# Nanobody design against ribosomal protein bS20

A lone phenylalanine was the only aromatic residue in a helical site otherwise made of leucines and polar, often basic, side chains. The site belonged to small ribosomal subunit protein bS20 from Candidatus Doudnabacteria, and the binder was a nanobody (VHH). All structures and binding outcomes here were computed predictions, not measurements.

Target sequence: MPNTKSAIKAARQNLKRRVANLKTLDGVRKTAKQVRKFAASGDKTEALKALSAAFAALDKAAKKNVIHRNNASRHKSRLTKLVDKTK

Starting nanobody: QVQLQESGGGSVQAGGSLRLSCVASGSISSLDFMDWYRQAPGKQRELVAGITRGGSTLYGDFVKGRFTISRDNAKNTVYLQMDSLKPEDTAVYYCAALQSLSPDGAAYYWGHGTQVTVSS

The predicted pose of the binder on its target:
């Protein structure tokens, strides 16, 4: 029989890690949604503020290795182009 | 590969001004965003200012109208005019640039940094 205490501890640690990663990704999703929302409504001033928040969220996610830094850069580029096209 | 070269750093008294410049060179296609970050000893690197290819600007909250970012797209150069400098602005200032790569890629490039020291 495998050691059930060690297996239970490992399962709890994996769950904590998954929850933290999902929270970090949720921060990226929420800030990117705000950028798209304000860009779609033509509110360039608010879109730029949201872009700054999205950059911070993407940097945090990359620093925590939840996403690769190239993935973060790709998202930053897409959002920047969207804001630049506003109006 | 893109290389970034900063210049214009130095020492200044509180209330003074400095103008930072950064030139991008190498294999340049489209620099979607150019920006300035700073890092003081023992602190995390933070965004100071950024400017899009189309000229839209954003600033860190601590700037409060004291700094102005601009760019010359023809020269692949970004500038940071820093006025009303305070001792808390003392840091290494890094230039950064975001380039679009084909067709779904992008990369961020970083300069080596230039020291800004503000004495009281």
């Amino acid at each position: 029989m495998p050691n059930t205490k060690s297996a239970i501890k490992a399962a709890r640690q994996n769950l904590k890690r998954r929850v933290a990663n999902l929270k970090t990704l949720d921060g990226v999703r929420k800030t990117a949604k705000q950028v798209r929302k304000f860009a779609a409504s033509g509110d360039k001033t608010e879109a730029l503020k949201a872009l700054s928040a999205a950059f911070a969220a993407l940097d945090k996610a990359a620093k925590k290795n939840v996403i690769h830094r190239n993935n973060a850069s790709r998202h930053k580029s897409r959002l920047t182009k969207l804001v630049d096209k506003t109006k | 590969q893109v290389q970034l070269q900063e210049s214009g750093g130095g020492s200044v008294q509180a209330g003074g001004s400095l103008r930072l410049s950064c030139v991008a060179s190498g294999s340049i296609s489209s620099l979607d965003f150019m920006d300035w970050y700073r890092q003081a000893p023992g602190k995390q690197r933070e965004l100071v200012a950024g400017i899009t290819r189309g000229g839209s600007t954003l600033y860190g909250d601590f700037v409060k109208g004291r700094f102005t970012i601009s760019r010359d797209n023809a020269k692949n150069t970004v500038y940071l005019q820093m006025d009303s400098l305070k001792p808390e602005d003392t840091a290494v200032y890094y230039c950064a640039a975001l380039q679009s790569l084909s067709p779904d890629g992008a990369a961020y490039y970083w300069g080596h940094g230039t020291q800004v020291t503000v004495s009281s």

Numbering ran sequentially along each chain, without an antibody scheme. Every replacement was made in the template, meaning the best nanobody so far.

## 1. D32->Y

D32, in CDR1, hydrogen-bonded to target S77 and lay against K81. With D32->Y, the predicted association deteriorated sharply. No reliable pose emerged, perhaps because the ring was too bulky for a spot suited to a short polar group.

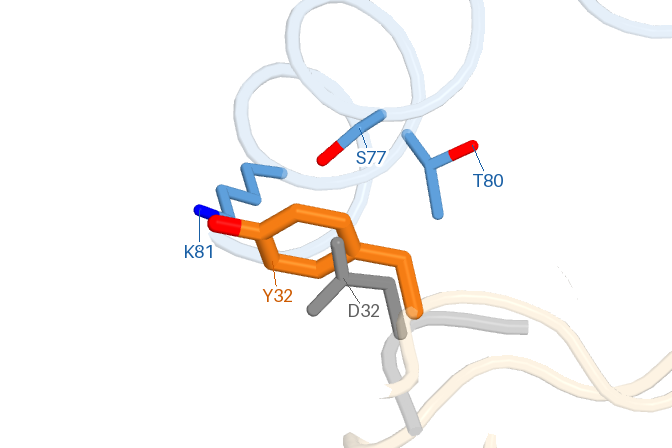
D32->Y overlaid on the template's pose near target S77, T80 and K81, with the old side chain gray, the new one orange and target residues blue. In every panel, a dashed line is a polar contact in that particular model; some don't hold up in repeat predictions, and the text doesn't count them.

## 2. S100->G

S100, in CDR3, hydrogen-bonded to target S77 and K81. After S100->G, the predicted affinity was lower. Glycine only grazed S77, and the missing hydroxyl was the likely cost.

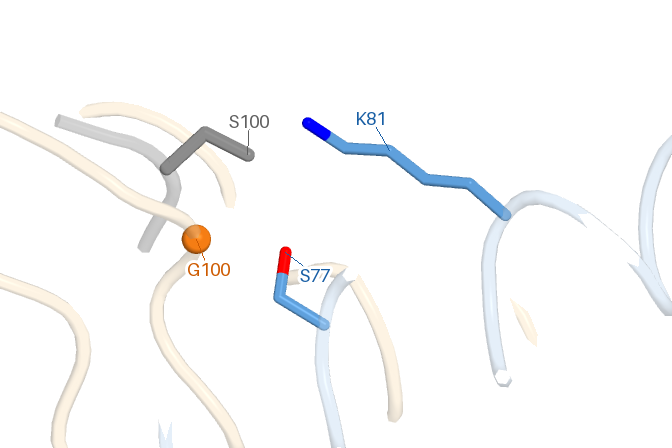
S100->G beside target S77 and K81.

## 3. F33->D

F33, in CDR1, rested against target F55 and T80. F33->D versus the template gave the template a large advantage in predicted binding. The variant could not be placed with confidence. A carboxylate was presumably a poor partner for the nonpolar ring of F55.

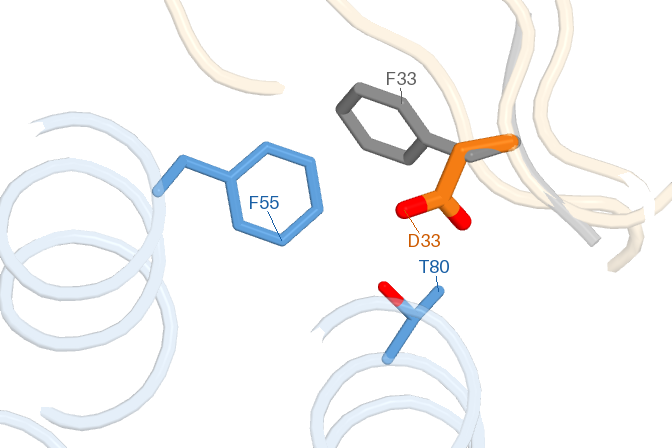
F33->D overlaid on the template's pose near target F55 and T80.

## 4. L58->Q

L58, in CDR2, sat against target L51 and S52. Checked in silico, L58->Q looked like a major downgrade in binding. The pose became uncertain, suggesting that a polar amide could not stand in for leucine-to-leucine packing.

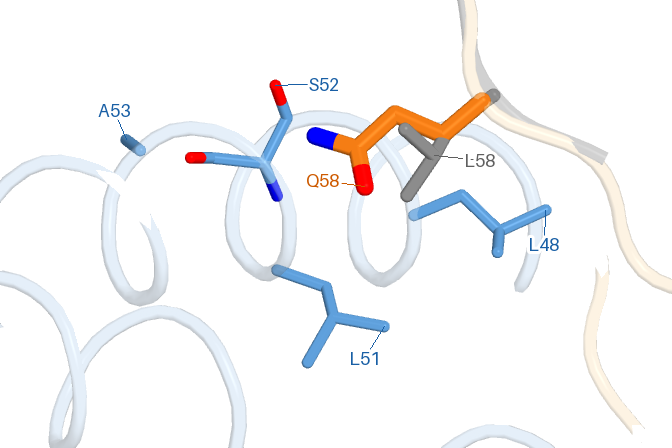
L58->Q overlaid on the template's pose near target L48, L51 and S52.

## 5. T57->V, L58->S and S100->N

In the template, T57 brushed target L48, L58 met L51 and S52, and S100 bonded to S77 and K81. With all three replaced, the modelled association weakened greatly. No dependable pose remained. Losing the leucine may have contributed, but its effect was not separated from the others.

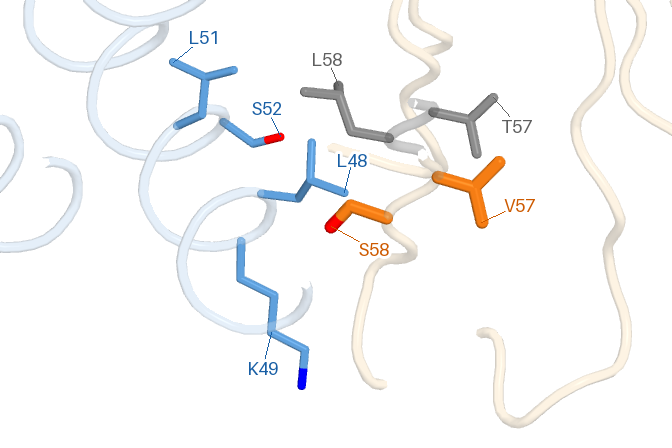
L58->S and T57->V near target L48, L51 and S52.

## 6. D104->G

D104, in CDR3, made only glancing contact with target R74 and R78. After D104->G, the expected affinity was about the same, and the template was kept. Glycine skimmed the same arginines, so the acid apparently added little in this pose despite its complementary charge.

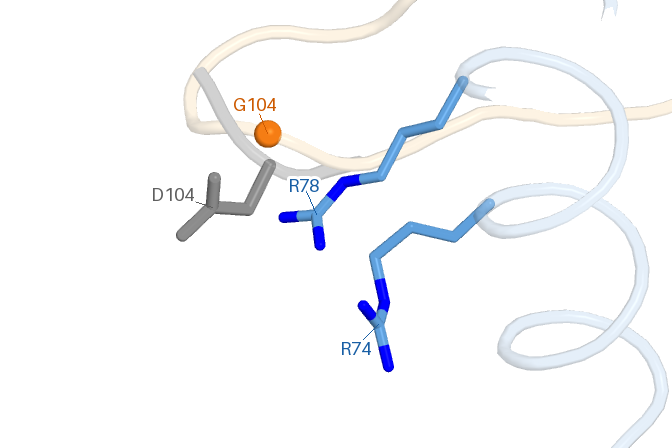
D104->G beside target R74 and R78.

## 7. L58->K

The CDR2 leucine lying on target L51 and S52 was replaced again. Set against L58->K, the template was far ahead in predicted binding. The lysine variant found no convincing pose, consistent with a nonpolar contact that tolerated charge poorly.

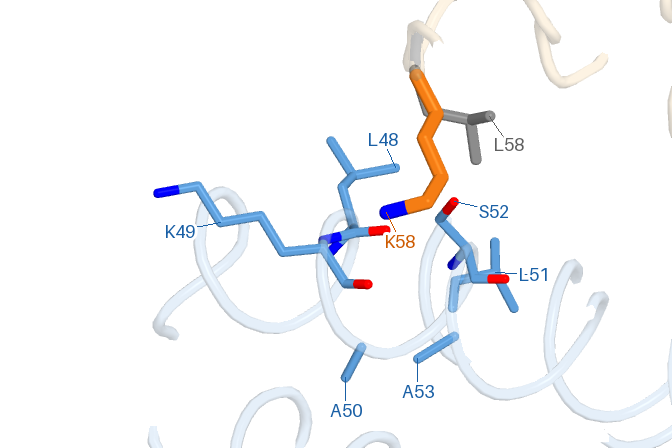
L58->K overlaid on the template's pose near target K49, L51 and S52.

## 8. S56->G

S56, in CDR2, hydrogen-bonded to target K44 and leaned on L48. In the computed comparison, S56->G looked like a binding upgrade, and it became the template. Glycine lost the bond and hardly reached L48, so the contacts did not explain the gain. Greater backbone freedom in the loop was one possibility.

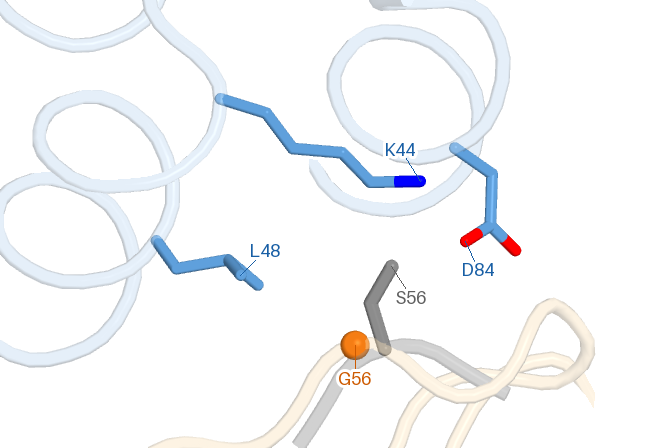
S56->G with target K44, L48 and D84.

## 9. D32->N

D32 still bonded to target S77 and touched K81. With D32->N, the predicted association improved, and the replacement was carried forward. Asparagine kept the S77 bond without the K81 contact. Elsewhere, binder Y37 gained a hydrogen bond to target K76, binder L47 met target F55, and the backbone of binder Y59 bonded to target S52. A neutral group of similar size may have let the nanobody settle more closely along the helices.

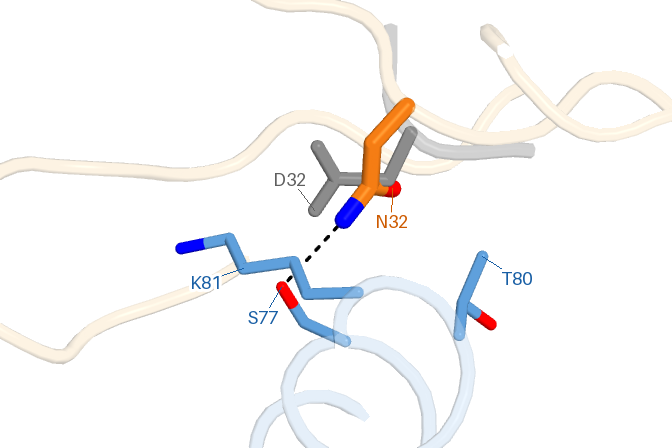
D32->N beside target S77, T80 and K81.

## 10. L58->E, Y59->K and Y108->I

Binder L58 covered target L51 and S52, the Y59 backbone bonded to S52, and Y108, in CDR3, lay against K76. After these replacements, the predicted affinity was much lower. The complex had no trustworthy pose. Charge at position 58 was a plausible cause, given the lysine result, though any of the three could have mattered.

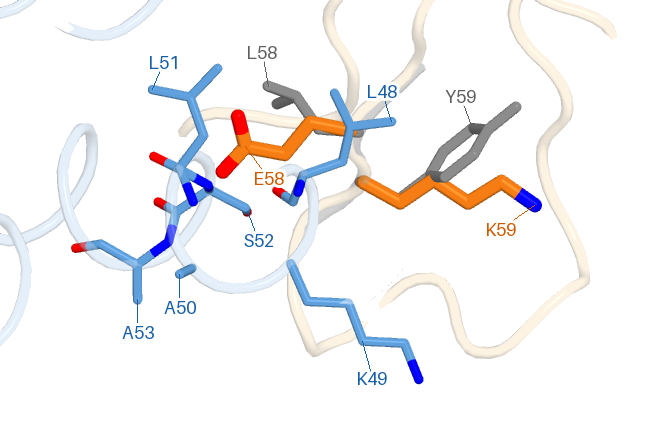
L58->E and Y59->K overlaid on the template's pose near target L48, L51 and S52.

## 11. F33->Y, L58->I and L98->V

Binder F33 contacted target F55 and T80, L58 contacted L51 and S52, and L98, in CDR3, contacted K76 and S77. Between this variant and the template, predicted binding strongly favored the template. Although the replacements were chemically mild, the pose was left unresolved. Isoleucine and valine branch closer to the backbone than leucine and may have fitted poorly, but neither was tested alone.

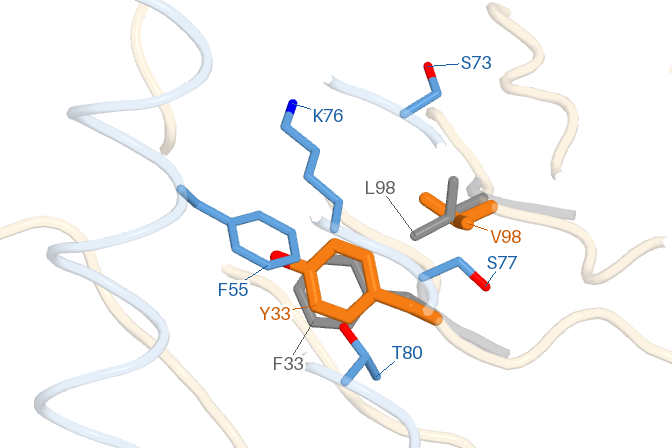
L98->V and F33->Y near target F55, K76, S77 and T80.

## 12. T52->L

Binder T52, in CDR2, touched target T80 and hydrogen-bonded to D84. Modelled, T52->L looked like a binding downgrade. Leucine reached target L51, T80, V83 and D84 but could not form the bond. The wider packing apparently failed to repay leaving the carboxylate without that hydroxyl partner.

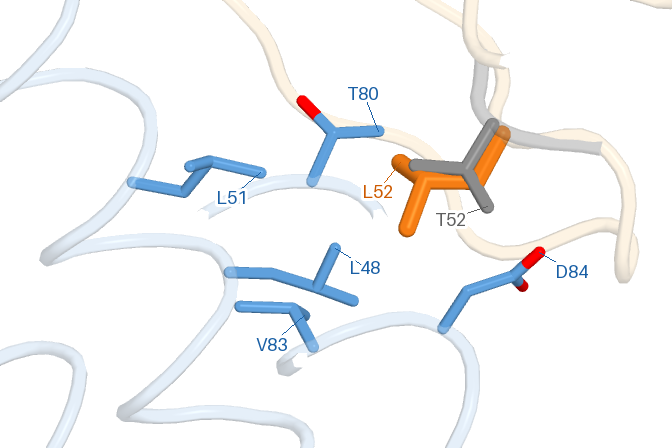
T52->L among target L51, T80, V83 and D84.

## 13. N32->K, F33->V and L98->I

Binder N32 bonded to target S77, F33 lay on F55 and T80, and L98 on K76 and S77. With the three replacements, the computed association deteriorated severely. No clear binding mode was found. A lysine near target K81 or poorer nonpolar packing could each have been responsible.

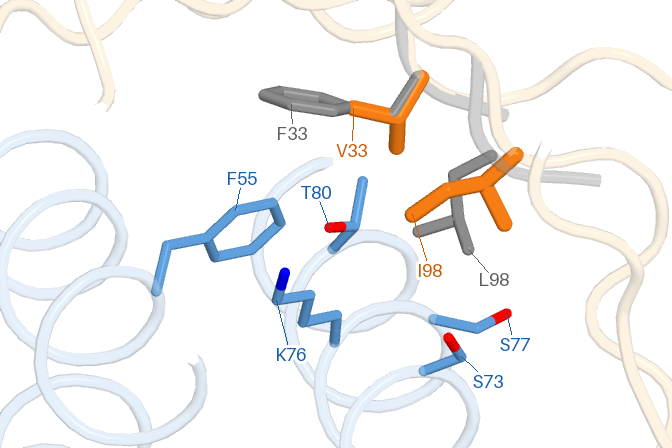
L98->I and F33->V overlaid on the template's pose near target F55, K76, S77 and T80.

## 14. F33->Y, D35->G and Y59->N

In CDR1, F33 met target F55 and T80, while D35 just brushed F55. In CDR2, the Y59 backbone bonded to target S52. After the replacements, the predicted affinity was essentially unchanged, and the template stayed.

Y33 kept the F55 contact, G35 had no stable partner, and N59 kept the backbone bond, which needed no particular side chain. Binder L47 shifted from target F55 to S52, binder L58 reached F55, and binder N32 reached T80, while the bond from binder Y37 to target K76 disappeared. Gains and losses may have cancelled. Tyrosine's tolerance here pointed toward the leucine replacements as the trouble in trial 11.

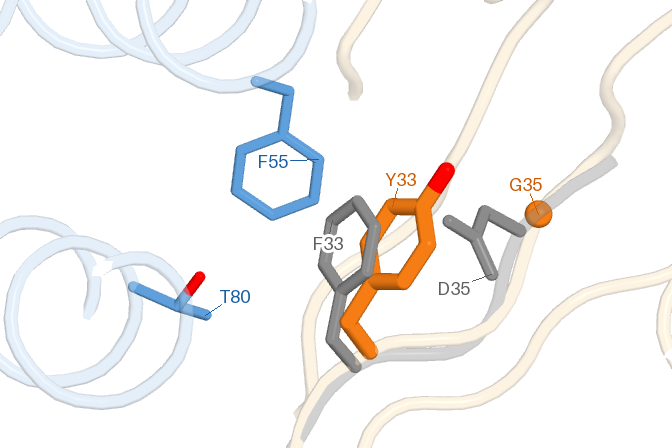
F33->Y and D35->G near target F55 and T80.

## 15. T52->V, Y59->M and L98->K

Binder T52 touched target T80 and bonded to D84, the Y59 backbone bonded to S52, and L98 rested on K76 and S77. Against this variant, the template held a wide lead in expected binding. The model settled on no firm pose. Valine lacked the hydroxyl for D84 and lysine put positive charge beside K76, both plausible but unseparated costs.

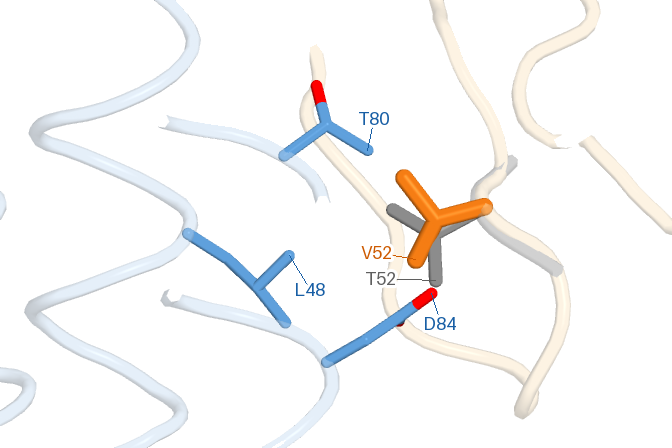
T52->V overlaid on the template's pose near target L48, T80 and D84.

## 16. L98->T

L98 lay against target K76 and S77. Checked computationally, L98->T looked like a steep downgrade in binding. Its placement was unreliable. The shorter, more polar threonine probably could not cover the hydrocarbon stem of K76 as leucine had.

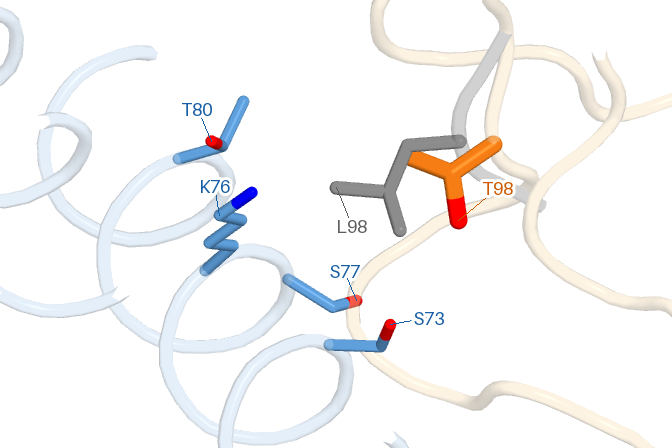
L98->T overlaid on the template's pose near target S73, K76 and S77.

## 17. F33->L, L101->P and Y108->H

Binder F33 touched target F55 and T80. In CDR3, L101 had no lasting target contact, and Y108 lay on K76. With these replacements, the predicted association improved, and all three entered the template.

L33 kept the F55 contact, P101 nestled against target S77, R78 and K81, and H108 only skimmed S73 and K76. Binder N32 reached target T80, and the binder Q99 backbone bonded to S77. The binder lost the S100 bond to K81, the A106 contact with S73 and a salt bridge that D104 had by then formed with R78. Proline may have shaped CDR3 against the helix, but no replacement could be credited alone.

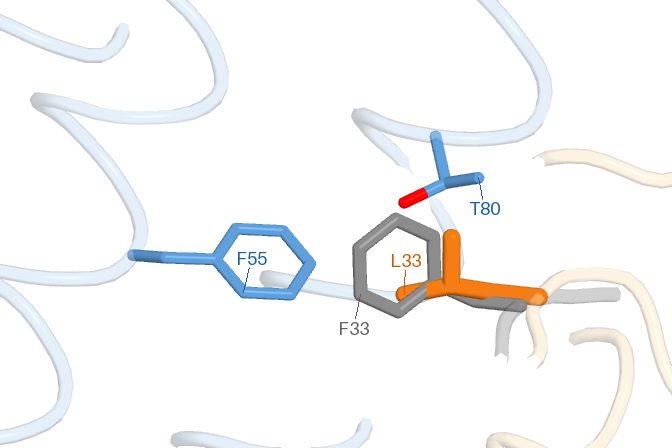
F33->L beside target F55 and T80.

## 18. A106->L

A106, in CDR3, lightly touched target S73, R74 and S77. After A106->L, the predicted affinity was far lower. Leucine pressed on S73 and R74, and binder H108 gained a bond to S73. However, binder P101 lost target R78 and K81, and binder N32 lost T80. The added bulk probably levered the loop away from the helix.

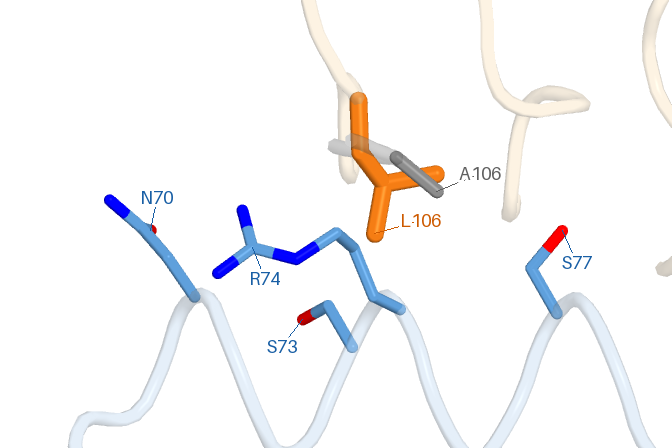
A106->L among target N70, S73, R74 and S77.

## Final design and target preferences

The best design came from trial 17 and carried D32->N, F33->L, S56->G, L101->P and Y108->H. It had a confidently modelled interface and far better predicted binding than the start.

Final nanobody: QVQLQESGGGSVQAGGSLRLSCVASGSISSLNLMDWYRQAPGKQRELVAGITRGGGTLYGDFVKGRFTISRDNAKNTVYLQMDSLKPEDTAVYYCAALQSPSPDGAAHYWGHGTQVTVSS

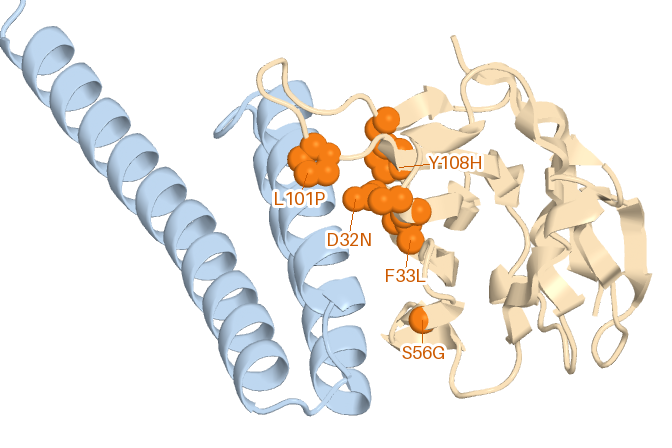
The final complex, with the target pale blue, the binder pale orange and side chains that differ from the start as orange spheres.

The predictions favored leucine at binder position 58 against target L51 and S52, and at 98 against S73, K76 and S77. Target F55 suited a largely nonpolar partner at 33, not necessarily aromatic. Small hydrogen-bonding side chains did best at 32 (asparagine, to S77), 52 (threonine, to D84) and 100 (serine over glycine). Glycine was preferred at 56, and proline at 101 belonged to the best combination. Framework Y37, Q44 and L47 extended the interface across target S52, F55, D59, K63 and K76, though they were never varied.

The predictions argued against polar or charged groups at 58, a shorter polar residue at 98, an acid at 33, loss of the hydroxyl at 52, and extra bulk at 32 or 106.